# Side-chain swaps in an antibody Fv against small, acid-soluble spore protein I

The target was small, acid-soluble spore protein I: MDLNLRHAVIANVTGNNQEQLEHTIVDAIQSGEEKMLPGLGVLFEVIWQHASESEKNEMLKTLEGGLKPAE

The starting Fv, numbered sequentially along each chain: VH: EVQLVESGGGLVQPGGSLKLSCAASGFTLSNYNINWVRQAPGKGLEWVARIDSEIFGYDTYYADSVKDRFTISRDDSKNTAYLQMNNLKTEDTAVYYCARNFGFSPSSIEYWGQGTLVTVSS VL: QTVVTQEPSLTVSPGGTVTLTCGSSTGAVTTGNQPNWVQQKPGQAPRGLIGSTSYRFSGTPARFSGSLLGGKAALTLSGVQPEDEAEYYCLLKYSGVQVFGGGTKLTVL

Backbone model:
């Protein structure tokens, strides 16, 4: 059977508390491995789908600021 | 309860082969990375190999000391990982542990089995 | 050849504080090396304590903390208990492979 990547990532982290979720995110980022990017993408999708409009706006401000070229 | 049970250890002559199994229970193996780590009698831990989950394309990694002689594999339908050891040498004598990563982490090794002893001796 | 170096042994009194270190022959240890700490008591299988520098696994007592200190990974035990007498290994990641340190034997007297 095909393993849906989205399902596998969600199943892996379901039931984790905030500290464990932070560990997962930080570990994936700090690995420096591009193959971690789909997993991070799935987590961001969950955050986005459950965020309020105010939370989305703050995330977009942070993202826009982070994408600005260095001076 | 997360459990890992290694089996397949035993006595083998130099140049011989042996296949170890790691039976997982209490979690779905396909979601996790699996490592083999060994410990020679009276010595420290040595990382041997990792196989990544399907999420990461089943990529495999090996320590230089075992590269080209050992092959890590998995059968997610049986919830089991394997270590095929070929051309065994006396320095391969050790207790072999399988270990599962935390989350989908490529680095964080959380749960360990009880180990299986491999003795390579003439 | 990459070598990961730990103190061979350390001694601490019950209730005391001790810091174990983990150095890399390749240079300063960073978060990119994703240090792990593993405990092994005599005659037992290893037990994971900390991953990714500072993140305690479920069941790791709060007296264990991980950090980077002076270009090395560090495991600090505060309020050491007699049951903490064990061998402690650090594990560093390099590109996809990992290397254990030689282990530190912690004696609690």
């Amino acid at each position: 059977m095909d393993l849906n990547l989205r399902h596998a990532v969600i199943a892996n982290v379901t039931g984790n508390n905030q500290e464990q979720l932070e560990h997962t995110i930080v570990d994936a980022i700090q690995s420096g491995e591009e193959k971690m990017l789909p997993g991070l993408g799935v987590l961001f999708e969950v955050i986005w789908q459950h965020a309020s409009e105010s939370e989305k706006n703050e995330m977009l401000k942070t993202l826009e600021g982070g994408l600005k070229p260095a001076e | 309860e997360v459990q890992l049970v290694e089996s397949g250890g035993g006595l083998v002559q130099p140049g011989g082969s042996l296949k170890l199994s790691c039976a997982a229970s209490g979690f779905t193996l396909s979601n996790y990375n699996i490592n083999w780590v060994r410990q020679a009698p009276g010595k420290g831990l040595e990382w041997v190999a990792r196989i990544d989950s399907e999420i990461f394309g089943y990529d495999t990694y090996y320590a230089d000391s075992v590269k080209d002689r050992f092959t890590i594999s998995r059968d997610d339908s049986k919830n089991t990982a394997y270590l095929q050891m070929n051309n065994l040498k006396t320095e391969d004598t050790a207790v072999y542990y399988c270990a599962r990563n935390f989350g989908f982490s490529p680095s964080s090794i959380e749960y360990w089995g009880q180990g299986t002893l491999v003795t390579v001796s003439s | 050849q990459t070598v990961v170096t730990q103190e061979p042994s350390l001694t601490v009194s019950p209730g005391g504080t001790v810091t174990l270190t983990c150095g890399s022959s390749t240079g300063a240890v960073t978060t990119g090396n994703q240090p792990n700490w593993v405990q092994q008591k005599p005659g037992q299988a290893p037990r994971g304590l900390i991953g990714s520098t500072s993140y305690r696994f479920s069941g790791t007592p709060a007296r264990f903390s991980g950090s980077l200190l002076g270009g090395k990974a560090a495991l600090t035990l505060s309020g050491v208990q007699p049951e903490d007498e064990a061998e402690y290994y650090c594990l560093l990641k390099y590109s996809g492979v990992q290397v254990f340190g030689g282990g530190t034997k912690l004696t609690v007297l």

All structures and binding outcomes here were predicted by computation, and none came from an experiment.

1. Light-chain S52K made predicted binding far weaker than in the starting design, which remained the baseline. The serine had sat against target D27 and hydrogen-bonded to it, whereas the lysine variant could not be placed reliably. Although its charge complemented the aspartate, lysine was probably too long for this spot.

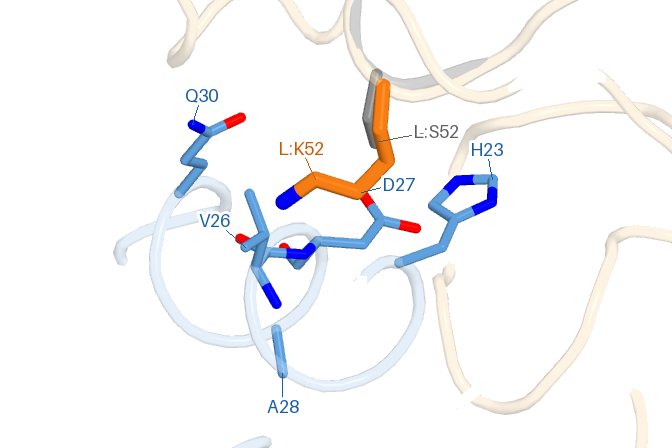
Light-chain S52K overlaid on the baseline pose near target H23, D27 and Q30, with the old side chain gray, the new one orange and target residues blue. These views use one predicted model apiece and draw its polar contacts as dashes; only those that persist from model to model count as bonds in the text.

2. With heavy-chain P106T, the modelled interface improved greatly. This CDR-H3 proline had rested on target S31 and M36; threonine instead hydrogen-bonded to target E33. Offering that carboxylate a donor, which proline lacks, may have outweighed both the lost packing and a lost bond between heavy-chain S108 and target H23. This variant became the baseline.

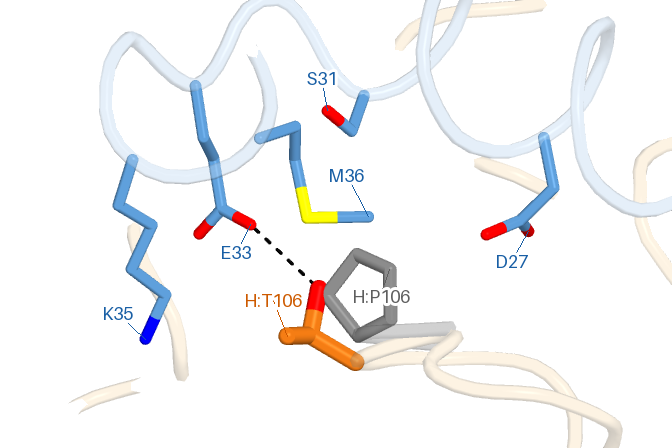
Heavy-chain P106T with target S31, E33 and M36.

3. Light-chain Y55F was predicted to be tolerated, without gain, and was not kept. Either ring lay against target E22, H23 and V26, suggesting that the hydroxyl added little at this CDR-L2 position.

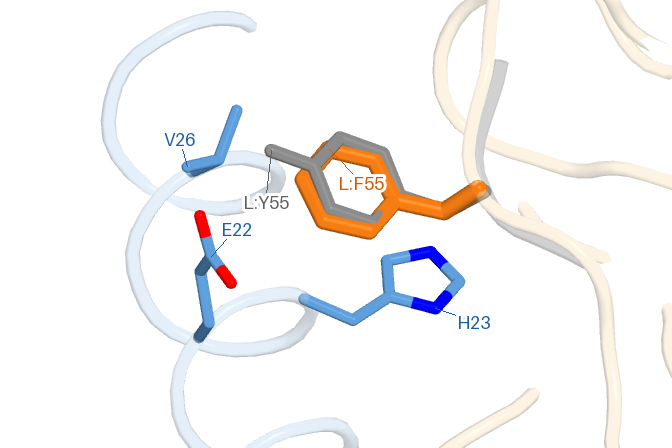
Light-chain Y55F beside target E22, H23 and V26.

4. Heavy-chain D59I, S105G and S108M, together with light-chain Q34D, were strongly disfavored by the calculation. No dependable complex emerged. In the baseline, heavy-chain D59 had formed a salt bridge with target K35, and the other three residues had all hydrogen-bonded to target D27. Stripping donors from that aspartate while setting a negative charge beside it was a plausible cause, though no single swap could be blamed.

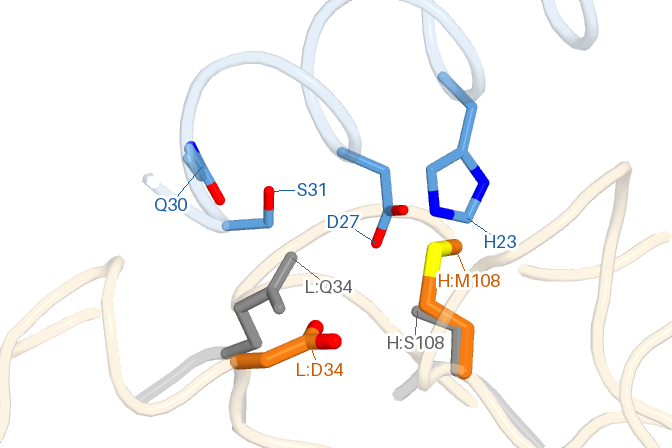
Light-chain Q34D and heavy-chain S108M overlaid on the baseline pose, with target H23, D27, Q30 and S31.

5. Heavy-chain F104H was expected to hurt. The CDR-H3 phenylalanine had nestled among target V9, N12, V13, T24, M36, G39 and L43, with its backbone bonded to N12. Histidine only grazed part of this patch, and heavy-chain N31 and Y32 also lost contacts with target N12. The smaller, more polar ring seemed a poor match for a largely hydrophobic surface.

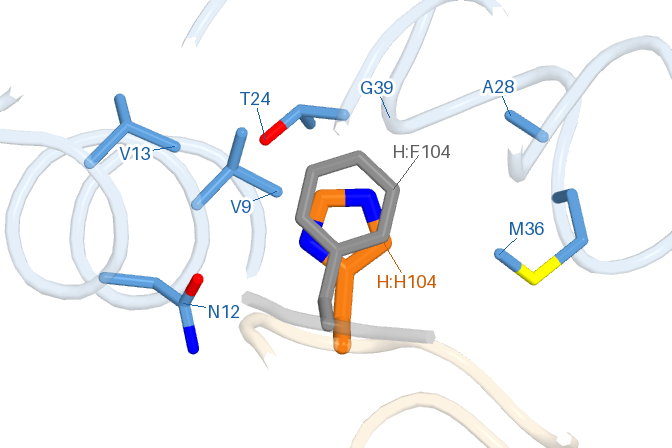
Heavy-chain F104H among target V9, N12, T24 and M36.

6. Light-chain K93R left predicted binding about the same, so the baseline stood. In CDR-L3, arginine preserved the salt bridge to target E33 and also reached target S31, touching it and bonding to its backbone. The extra contacts brought no evident benefit.

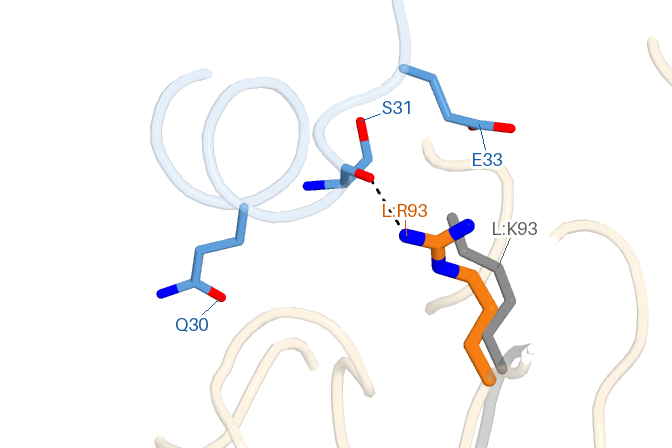
Light-chain K93R near target S31 and E33.

7. The calculation was indifferent to light-chain S52T, which was set aside. Threonine retained the hydrogen bonds to target H23 and D27 and added packing against H23 and V26. Taken with the lysine result, this suggested room for an extra methyl group, but not for a long charged side chain.

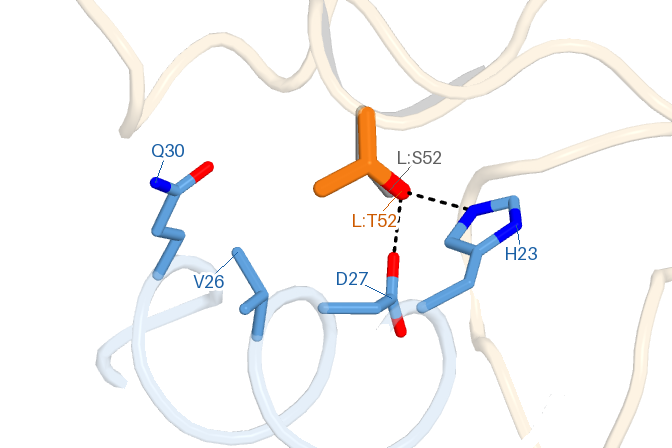
Light-chain S52T with target H23, V26 and D27.

8. Heavy-chain N31L was predicted to be advantageous. The CDR-H1 asparagine had contacted only target N12. Leucine kept that packing and the backbone hydrogen bond while extending onto target A8 and A11. Covering these small nonpolar side chains probably more than repaid a lost bond from heavy-chain Y32 to the target N12 backbone. The swap joined heavy-chain P106T in the baseline.

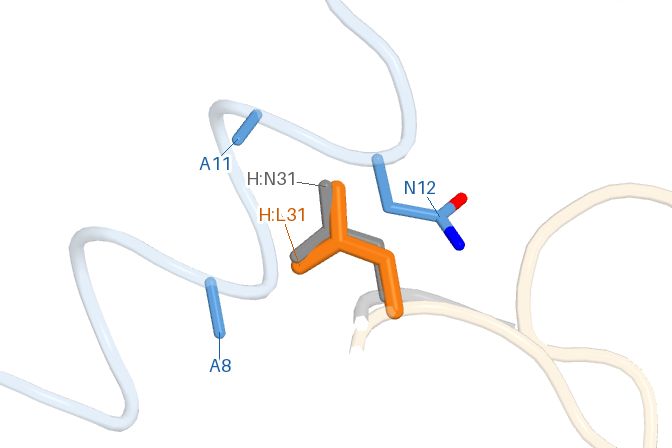
Heavy-chain N31L beside target A8, A11 and N12.

9. With heavy-chain Y32N, I55W, F102Q and F104Y, the modelled interface deteriorated. Heavy-chain N32 only brushed target N12, as tyrosine had, and W55 covered the same target L5, A8 and V9 as isoleucine. Heavy-chain Q102 traded packing on target Q20 and T24 for hydrogen bonds. Heavy-chain Y104 reached target A28 and bonded to the L40 backbone, but let go of V9, N12 and V13. Exchanging nonpolar contact for polar bonds may have been costly, although the swaps' effects could not be separated.

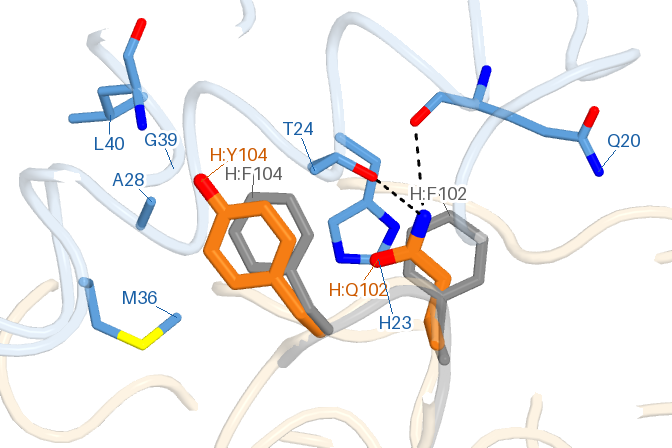
Heavy-chain F104Y and F102Q with target Q20, T24, M36 and L40.

10. Light-chain K93R, retried on the newer baseline, again made no appreciable difference to predicted binding and was left out. Arginine touched target S31 and bonded to its backbone, but this time gave up the salt bridge to target E33, perhaps an even trade.

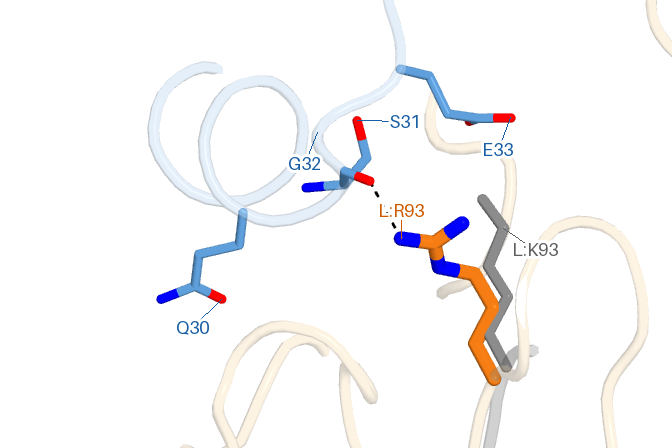
Light-chain K93R alongside target S31, G32 and E33.

11. Repeating light-chain Y55F was also neutral in the calculation, and the baseline was unchanged. Here the tyrosine had hydrogen-bonded to target E22. Phenylalanine lost that bond but kept the ring contacts with target E22, H23 and V26, which appeared to matter more.

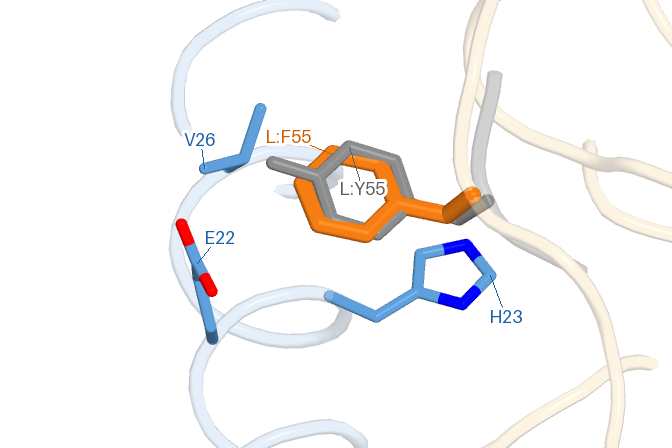
Light-chain Y55F with target E22, H23 and V26.

12. Heavy-chain G103Q and F104Q, combined with light-chain T31N and S52R, were predicted to be severely damaging. The variant had no trustworthy placement on the target. Previously, both heavy-chain residues had bonded to target N12 through their backbones, light-chain T31 had touched target Q30, and light-chain S52 had bonded to target H23 and D27. Removing the phenylalanine ring and replacing the serine with a long cation both echoed earlier setbacks, but neither was isolated here.

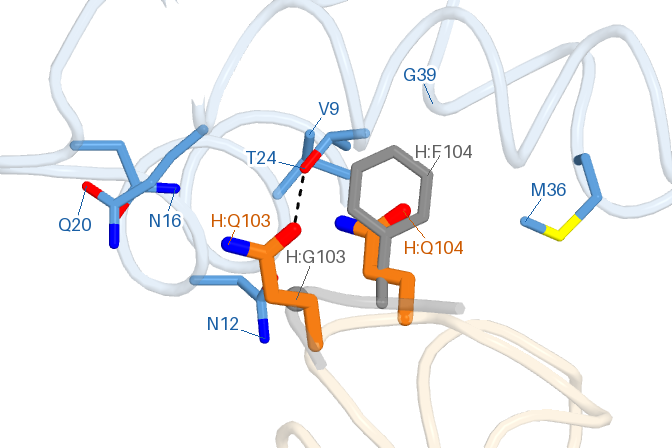
Heavy-chain F104Q and G103Q overlaid on the baseline pose, near target V9, N12, T24 and M36.

13. After heavy-chain S108F, predicted binding was much weaker. The CDR-H3 serine had hydrogen-bonded to target D27, which phenylalanine scarcely contacted. The missing hydroxyl, the bulk of a ring in this polar cluster, or both could have been responsible.

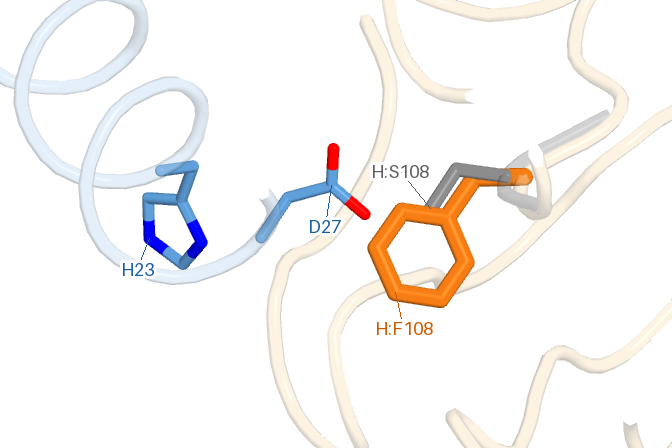
Heavy-chain S108F near target H23 and D27.

14. Heavy-chain D52E with light-chain S54R, Y55F and K93R was favored by the calculation, and all four entered the baseline. Light-chain S54 had lacked a steady partner, whereas arginine formed a salt bridge with target E22. Heavy-chain E52 and light-chain R93 maintained the bridges to target K35 and E33, respectively, and light-chain F55 kept the ring packing without the bond to target E22. Elsewhere, heavy-chain S108 regained its bond to target H23, heavy-chain D59 lost its bridge to target K35, and some light-chain packing on target D27 and Q30 disappeared. Since light-chain Y55F and K93R had each been neutral alone, the new charge pair was an attractive explanation, but the longer glutamate or the combination could also have contributed.

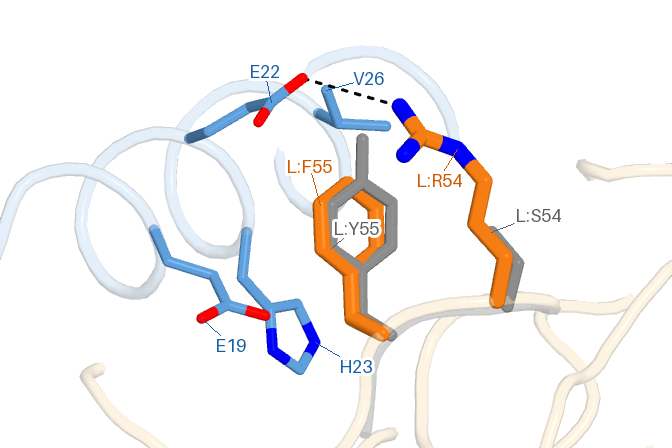
Light-chain Y55F and S54R with target E19, E22, H23 and V26.

15. Heavy-chain Y32F was expected neither to help nor to hurt, and was not adopted. Both rings leaned on target N12, so the hydroxyl seemed dispensable. New contacts from heavy-chain I55 to target N12 and heavy-chain F104 to target L43 did not shift the outcome.

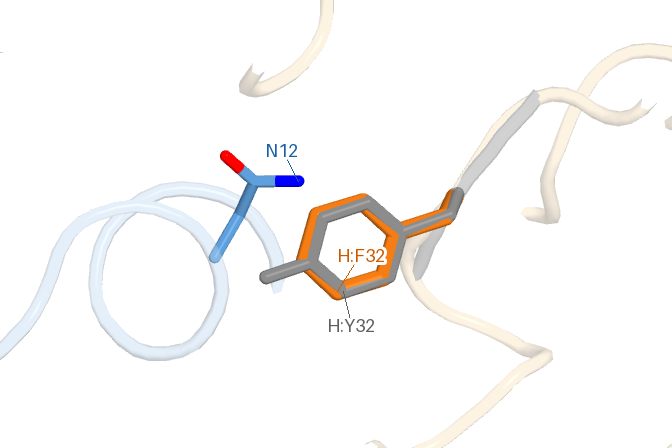
Heavy-chain Y32F beside target N12.

The best design was variant 14, with far stronger predicted binding than the start. It carried heavy-chain N31L, D52E and P106T and light-chain S54R, Y55F and K93R: VH: EVQLVESGGGLVQPGGSLKLSCAASGFTLSLYNINWVRQAPGKGLEWVARIESEIFGYDTYYADSVKDRFTISRDDSKNTAYLQMNNLKTEDTAVYYCARNFGFSTSSIEYWGQGTLVTVSS VL: QTVVTQEPSLTVSPGGTVTLTCGSSTGAVTTGNQPNWVQQKPGQAPRGLIGSTRFRFSGTPARFSGSLLGGKAALTLSGVQPEDEAEYYCLLRYSGVQVFGGGTKLTVL

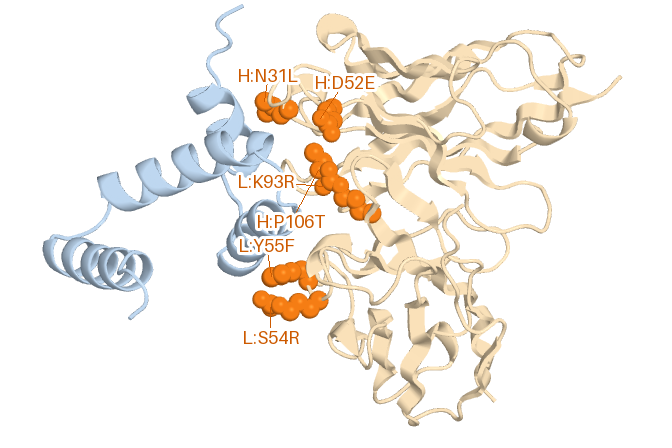
The final complex, with the target pale blue, the binder pale orange and side chains that differ from the start as orange spheres.

Against this target, the predictions favored a hydrophobic anchor next to a polar cluster. The anchor was heavy-chain F104, on target V9, V13, T24 and M36, supplemented by leucine at heavy-chain 31 over target A8 and A11. The cluster surrounded target D27 with neutral donors: heavy-chain S105, S107 and S108, and light-chain Q34 and S52. Threonine was much preferred to proline at heavy-chain 106, although its bond to target E33 was absent from the final model, leaving the reason uncertain.

Around these, the favored design matched charges, with heavy-chain E52 facing target K35 and light-chain R54 and R93 facing target E22 and E33. Either tyrosine or phenylalanine served at light-chain 55 and heavy-chain 32. The calculation disfavored every variant with a more polar residue at heavy-chain 104, a long cation at light-chain 52 or a bulky nonpolar side chain at heavy-chain 108.